# Side-chain swaps in a nanobody against a Pseudomonadota toxin

The target is a toxin from Pseudomonadota: MLELLVRPRARRDLKEIWRYTVQQWGAAQADQYLYDLDREIQELLKFPELGTPYEHVRAGYRRLHVKRHLVFYRRDGQRLEIVRVLHDAMDVKSHL

The starting nanobody, numbered sequentially along its chain: EVQLVESGGGLVQAGGSLRLSCVASGISPGILFMAWYRQPPGNERDWVATILFGLIDYADSVKGRFTVSRDNAKNTLYLQMNSLEPEDTATYYCWDDFREIWGQGTLVTVSS

The predicted pose of the binder on its target:
Amino acid sequence: MLELLVRPRARRDLKEIWRYTVQQWGAAQADQYLYDLDREIQELLKFPELGTPYEHVRAGYRRLHVKRHLVFYRRDGQRLEIVRVLHDAMDVKSHL
Amino acid sequence: EVQLVESGGGLVQAGGSLRLSCVASGISPGILFMAWYRQPPGNERDWVATILFGLIDYADSVKGRFTVSRDNAKNTLYLQMNSLEPEDTATYYCWDDFREIWGQGTLVTVSS
């Protein structure tokens, strides 16, 4: 199984998602949302090809759509590296 | 409100083992982004280990001796400490990175 690495910027993205979700829907919903993200990221360790290629911007990068967010990641040998976690509205034009 | 309560500290001889617990009230469905720190007597608080989702990282000084685990049904983070050395003597703290709160700490004393 691949090792997980979460880049510092992605760690900040996750904290920001948690804070925003708390503000909008409360702590219970924020905890559940982040738990669901965790579960989907664990699936990437089993199936790193689940996301779609994001080659036109960065070679080797892939993205996985989870609820209202896009998880950007790459595989580096035996590591799966989470690069960013961005709201899907911020990347809407790339879904055309 | 979220509270973190550590327990399981005590006096142990070098080479011994202890298991610390950090019970997190007000968190559901589980432990997601937390850490263990320790503060040796007269020193600054040092990072010991972090759990972020499924990723667990350890400080070099404890790798192979300490193990972090979680029980999300009980909202509890564990630190299993084996092969304890006098240098492991410290107050051990639990930290919730999302909420940026500390527990009150539990004292571990390792005698030679």

All structures and binding effects here are model predictions, and experiments might show otherwise.

1. The first trial swaps arginine 99 to leucine in the binder's CDR3 loop. In the starting design, which serves as the template, Arg99 lies against the target's Trp18 and forms a salt bridge with its Asp31. The swap is predicted to weaken binding greatly and is discarded. The variant cannot be placed reliably on the target, so its contacts are unknown. Leucine has neither the charge nor the reach of arginine, which makes loss of the salt bridge a likely cause.

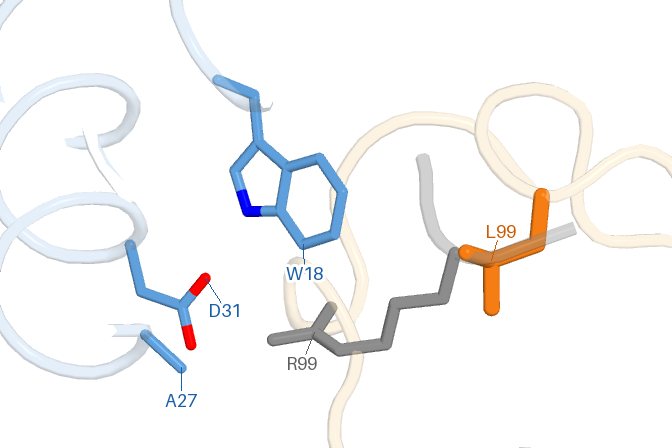
Arginine 99 to leucine, with the old side chain in gray, the new one in orange and target residues Trp18, Ala27 and Asp31 in blue. In every panel, a dashed line is a polar contact in that particular model; the text goes by what most predictions agree on, which may be fewer bonds.

2. Serine 28 to lysine alters a CDR1 residue that only grazes the target's Ala28, Asp31 and Gln32. This is predicted to strengthen binding, and the variant becomes the template. Lys28 makes only faint contact with Asp31. Elsewhere, the binder's Leu52 and Leu55 gain contacts with target Leu14 and Val6 respectively, while its Asp97 loses a backbone hydrogen bond to target Lys15. A positive charge near the acidic Asp31 may help, although no salt bridge appears.

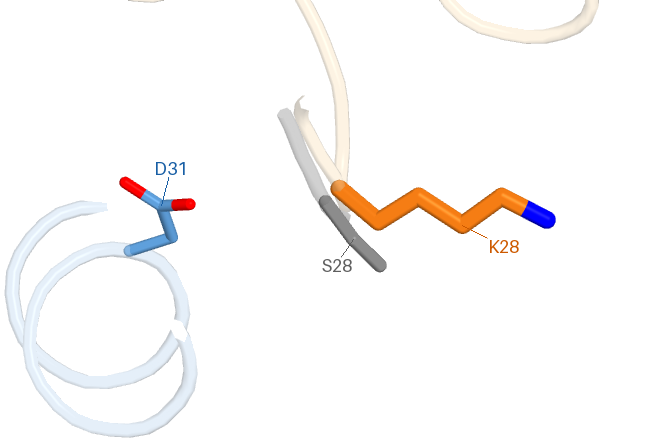
Serine 28 to lysine, shown with the target's Asp31.

3. The same position, now brushing target Asp31, changes again with lysine 28 to threonine. The swap is predicted to impair binding, so Lys28 stays. Thr28 skims the target's Asp31 and Gln32, and binder Asp97 settles against target Lys15 and recovers its backbone hydrogen bond. These contacts do not explain the decline, though the loss of a loose electrostatic attraction might.

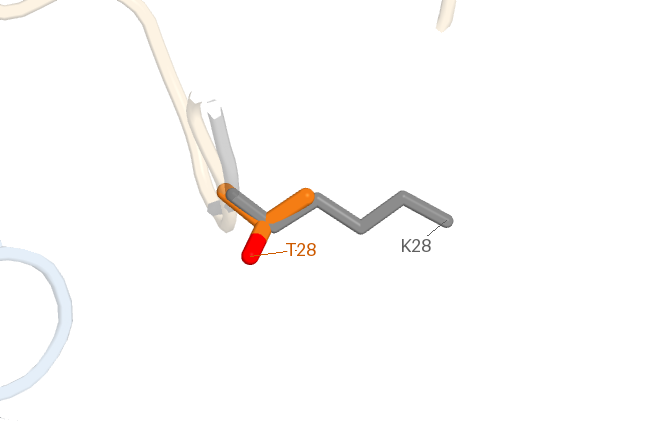
Lysine 28 to threonine, with no target residue near enough to be drawn.

4. Arginine 99 to tyrosine puts an aromatic ring in place of the CDR3 side chain that rests on target Trp18 and pairs with Asp31. Binding is predicted to weaken sharply, and the template keeps arginine. Tyr99 touches both target residues and forms a hydrogen bond to Asp31, but the salt bridge is gone. Since leucine and tyrosine are both uncharged and both costly, the position probably depends on a positive charge.

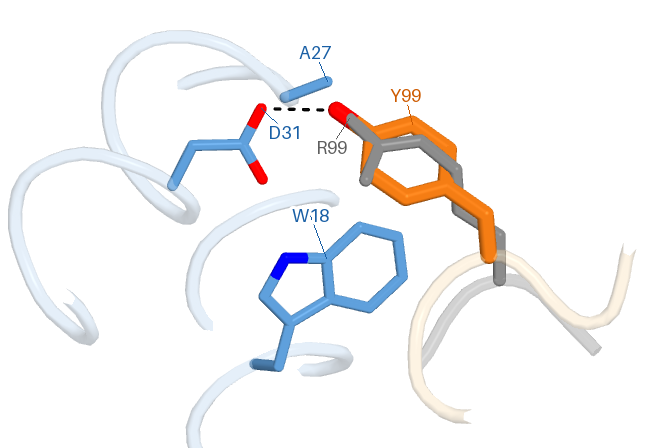
Arginine 99 to tyrosine, beside target residues Trp18, Ala27 and Asp31.

5. In CDR1, proline 29 to valine replaces a residue seated against Asp31, Gln32 and Tyr35 on a target helix. The change is predicted to impair binding and is not kept. Val29 meets the same residues, and binder Asp97 even gains contact and a backbone hydrogen bond with target Lys15, so the contacts offer no clear cause. Valine, which branches close to the backbone, may suit the shape of this loop less well.

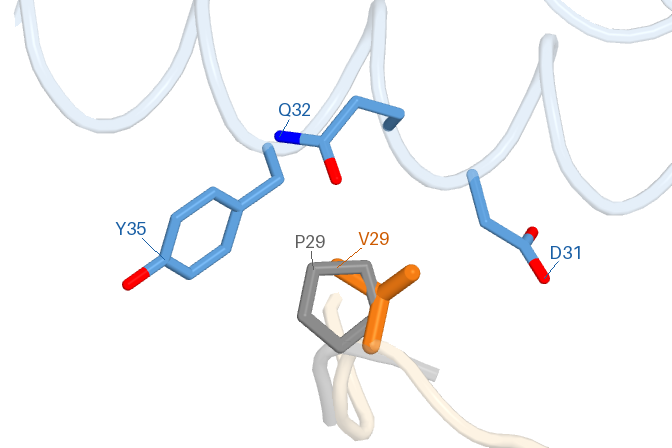
Proline 29 to valine, with the target's Asp31, Gln32 and Tyr35.

6. This trial swaps phenylalanine 53 to methionine in CDR2. The template's ring sits among the target's helical residues Leu14, Leu34, Leu37, Asp38 and Ile41, and a backbone hydrogen bond links the residue to target Gln42. Methionine is predicted to weaken binding, and Phe53 remains. Met53 preserves the hydrogen bond and most of the packing but no longer reaches Leu34. A slender, flexible chain probably fills this largely hydrophobic pocket less completely than a ring does.

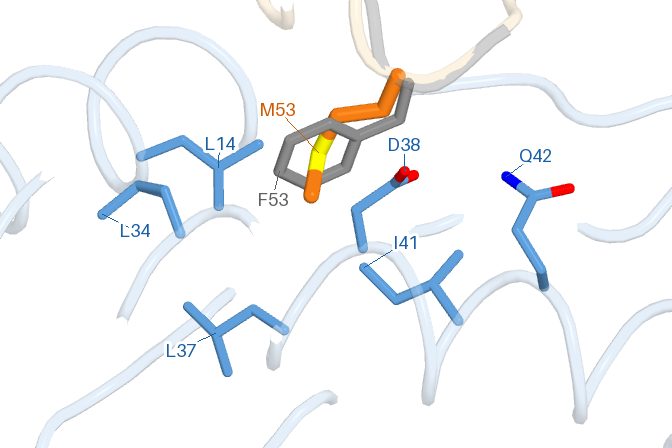
Phenylalanine 53 to methionine, among target residues Leu14, Leu34, Leu37, Asp38, Ile41 and Gln42.

7. Three swaps come together: leucine 32 to phenylalanine and phenylalanine 33 to aspartate in CDR1, and glutamate 100 to serine in CDR3. Leu32 contacts the target's Leu34, Tyr35 and Asp38, Phe33 leans on its Lys15, and Glu100 forms salt bridges with its Lys15 and Arg19. The set is predicted to impair binding severely and is dropped. Phe32 keeps the same neighbours and Asp33 pairs with target Arg11, but Ser100 hardly reaches Lys15. Despite new hydrogen bonds elsewhere, CDR2 also loses contact with target Val6 and Leu37, and its Leu52 leaves Leu14. The lost salt bridges and thinner packing are plausible causes, but no single swap can be blamed.

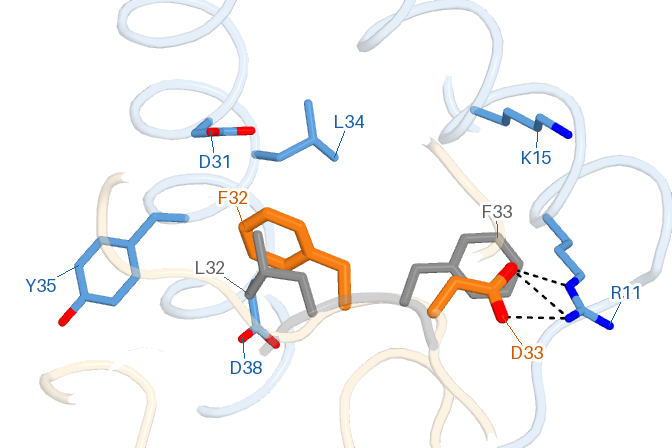
Leucine 32 to phenylalanine and phenylalanine 33 to aspartate, with target residues including Arg11, Lys15, Leu34, Tyr35 and Asp38.

8. Phenylalanine 53 to arginine replaces the binder ring lodged between the target's leucines, Ile41 and the acidic Asp38. The swap is predicted to weaken binding greatly, leaving the template as it is. No dependable bound arrangement emerges. The likely difficulty is the cost of burying a charge among hydrophobic side chains, which the nearby aspartate apparently cannot repay.

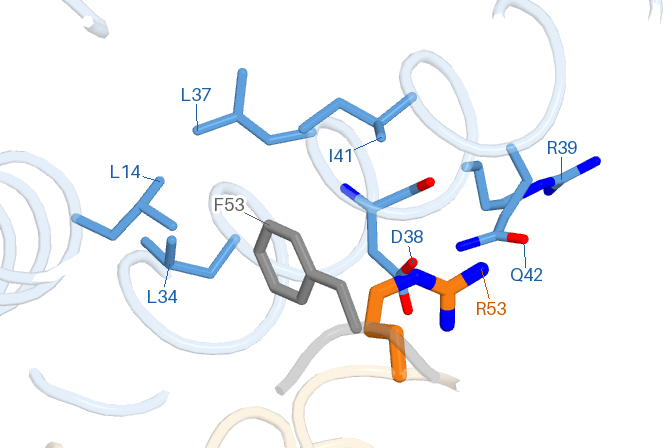
Phenylalanine 53 to arginine, laid onto the template's pose, with target residues including Leu14, Leu34, Leu37, Asp38 and Ile41.

9. In CDR3, phenylalanine 98 to isoleucine changes a residue that nestles against the target's Lys15, Trp18 and Leu34. Isoleucine is predicted to impair binding heavily, and Phe98 is retained. The variant's position on the target is too uncertain for its contacts to be read. Hydrophobic character alone seems insufficient here, perhaps because it takes a broad, flat ring to span these residues.

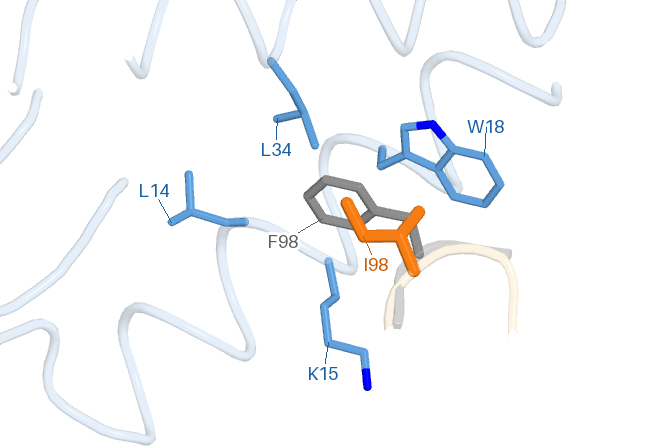
Phenylalanine 98 to isoleucine, with the target's Leu14, Lys15, Trp18 and Leu34.

10. This trial combines phenylalanine 53 to tyrosine, aspartate 97 to glutamate and arginine 99 to leucine. Phe53 occupies the target's hydrophobic pocket, Asp97 in CDR3 pairs with target Lys15, and Arg99 engages target Trp18 and Asp31. Together the swaps are predicted to weaken binding drastically, and none is carried forward. The modelled complex is again unreliable. Leucine at 99 was very costly alone and could account for the result, so little can be concluded about Tyr53 or Glu97.

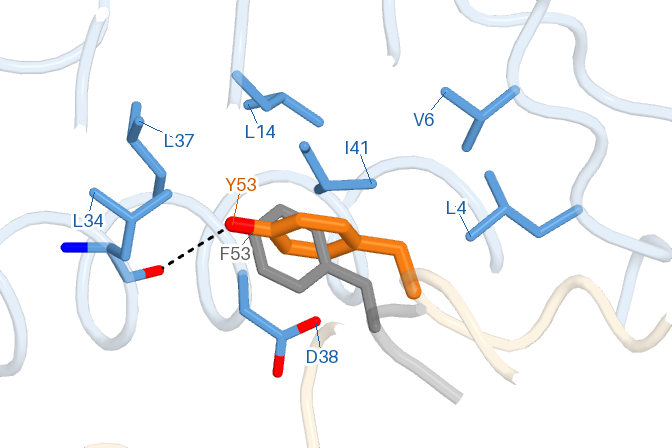
Phenylalanine 53 to tyrosine, with target residues including Leu14, Leu34, Leu37, Asp38 and Ile41.

11. Phenylalanine 33 to tryptophan enlarges the CDR1 ring that lies along target Lys15. Predicted binding is essentially unchanged, and the template stands. Trp33 touches the target's Arg11 as well as Lys15, while binder Leu52 and Leu55 lose their respective contacts with target Leu14 and Val6. The gain and the losses may offset each other.

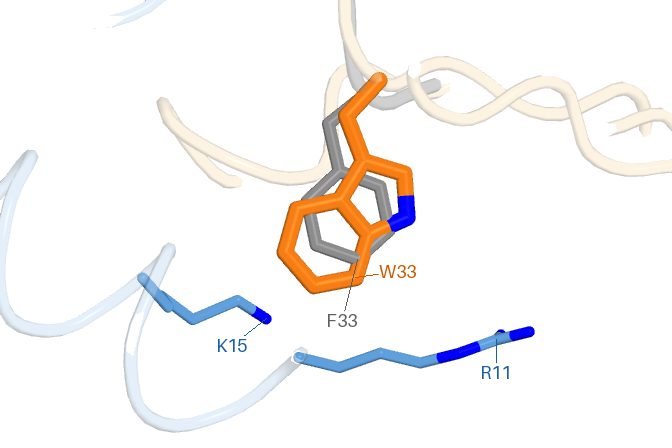
Phenylalanine 33 to tryptophan, beside the target's Arg11 and Lys15.

12. In CDR2, leucine 55 to serine shortens a side chain that rests on Leu4 and Val6 of a target strand. The swap is predicted to improve binding and joins Lys28 in the template. Ser55 still touches Leu4 and now forms a hydrogen bond to its backbone. Binder Phe33 also gains contact with target Arg11, and binder Asp97 regains its backbone hydrogen bond to Lys15. The edge of a strand can expose unpaired backbone groups, which a small hydroxyl side chain can satisfy and leucine cannot, and this probably underlies the gain.

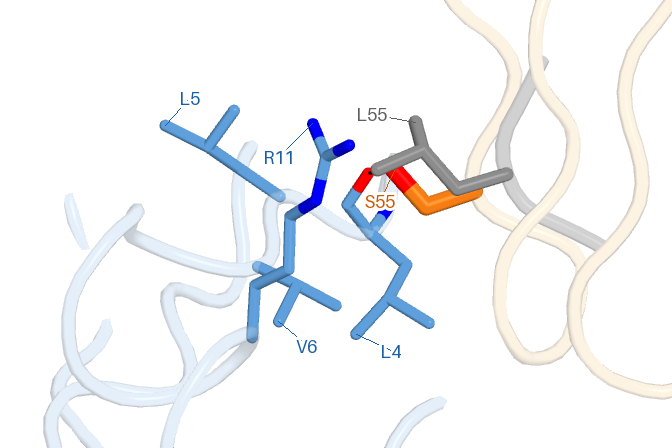
Leucine 55 to serine, with target residues Leu4, Leu5, Val6 and Arg11.

13. CDR1 receives three swaps: lysine 28 to serine, proline 29 to alanine and phenylalanine 33 to asparagine. In the template, Lys28 lightly brushes the target's Ala28, Asp31 and Gln32, Pro29 meets its Asp31, Gln32 and Tyr35, and Phe33 covers its Arg11 and Lys15. The combination is predicted to leave binding about the same and is not adopted. Ser28 stays at the fringe, Ala29 keeps Asp31 and Tyr35 but loses Gln32, and Asn33 makes no lasting contact. Either the lost contacts matter little or the swaps compensate for one another.

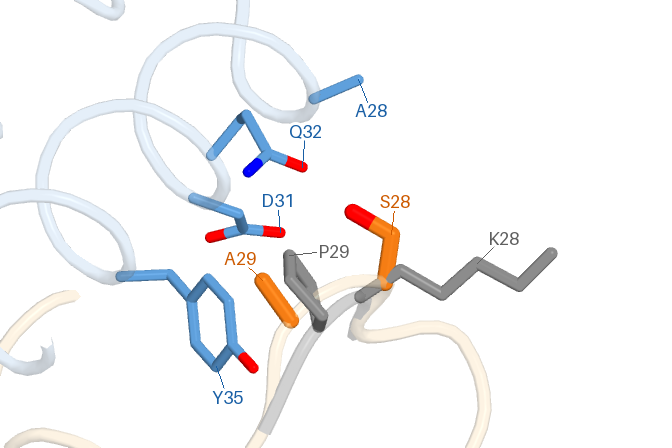
Proline 29 to alanine and lysine 28 to serine, with the target's Ala28, Asp31, Gln32 and Tyr35.

14. Phenylalanine 33 to asparagine now comes alone, removing the binder ring from target Arg11 and Lys15. Little change in binding is predicted, and the template keeps Phe33. Asn33 has no consistent partner on the target, but the binder's Asp97 and Glu100 gain packing against Lys15. With phenylalanine, tryptophan and asparagine faring alike, position 33 appears to contribute little that its neighbours cannot replace.

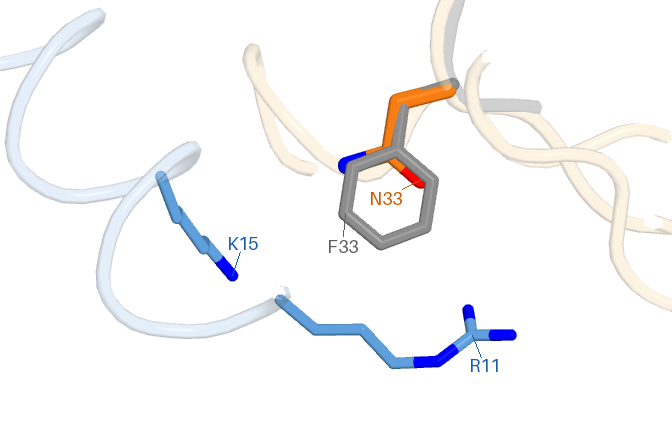
Phenylalanine 33 to asparagine, shown with target residues Arg11 and Lys15.

15. Aspartate 97 to lysine reverses the charge of a CDR3 residue joined to target Lys15 by a salt bridge and a backbone hydrogen bond. Binding is predicted to hold roughly steady, and Asp97 stays in the template. Lys97 only glances off Lys15, and binder Glu100 loses its salt bridge with target Arg19. The contacts would suggest a penalty and so do not explain the result. These ion pairs may be exposed to water, where they would add little net stability.

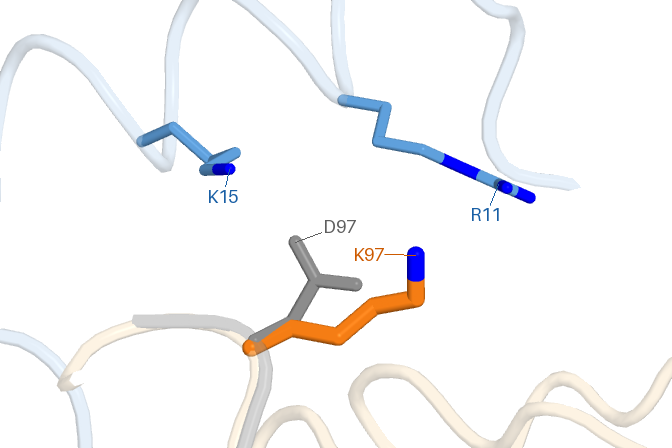
Aspartate 97 to lysine, with the target's Arg11 and Lys15.

16. This trial joins lysine 28 to serine and leucine 32 to lysine in CDR1 with isoleucine 56 to leucine in CDR2. Lys28 has only marginal contact with the target's Ala28, Asp31 and Gln32, Leu32 lies against its Leu34, Tyr35 and Asp38, and Ile56 has no regular contact with it. The set is predicted to strengthen binding, and all three swaps enter the template. Lys32 keeps Leu34 and Tyr35 and exchanges Asp38 for Asp31, while Ser28 grazes Asp31 and Leu56 stays off the interface. Lysine may preserve packing through its hydrocarbon stem while bringing a positive charge to an acidic helix face. It forms no salt bridge, however, and the gain cannot be assigned to any one swap.

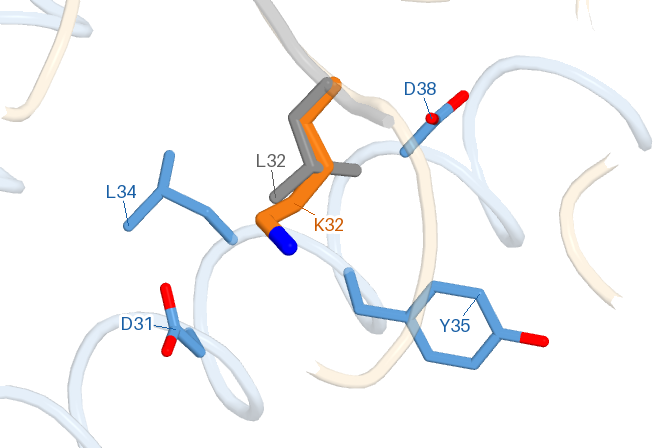
Leucine 32 to lysine, with target residues Asp31, Leu34, Tyr35 and Asp38.

The best design overall is the product of trial 16: EVQLVESGGGLVQAGGSLRLSCVASGISPGIKFMAWYRQPPGNERDWVATILFGSLDYADSVKGRFTVSRDNAKNTLYLQMNSLEPEDTATYYCWDDFREIWGQGTLVTVSS

It differs from the start by leucine 32 to lysine, leucine 55 to serine and isoleucine 56 to leucine, with position 28 back at serine. It is predicted to bind far more strongly than the starting nanobody, and its interface is modelled with confidence.

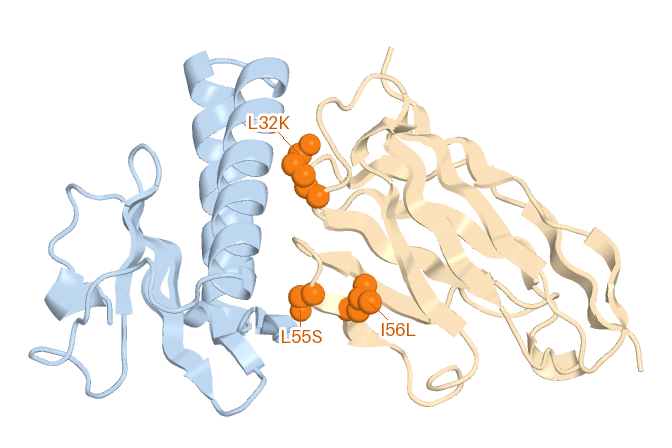
The final complex, with the target in pale blue, the binder in pale orange and the side chains that differ from the start as orange spheres.

Against this target, the predictions favor a binder anchored by Phe53, Phe98 and Arg99. Position 53 needs a hydrophobic ring for the pocket lined by the target's Leu14, Leu34, Leu37 and Ile41. Position 98 calls for a ring against target Lys15, Trp18 and Leu34, and position 99 for a long, positive side chain that can lie on Trp18 and pair with Asp31. Around these anchors, the predictions favor a small hydrogen-bonding residue at binder position 55, facing the backbone of target Leu4. More tentatively, they favor a CDR1 lysine near target Asp31, at position 28 or 32.

Binder positions 33 and 97 tolerate quite different side chains despite their modelled contacts, while Glu100 was never changed alone and its worth remains uncertain. The swaps to avoid, on these predictions, are a charged or flexible chain at 53, a branched aliphatic residue at 98, an uncharged residue at 99 and, at lesser cost, valine at 29 or threonine in place of lysine at 28.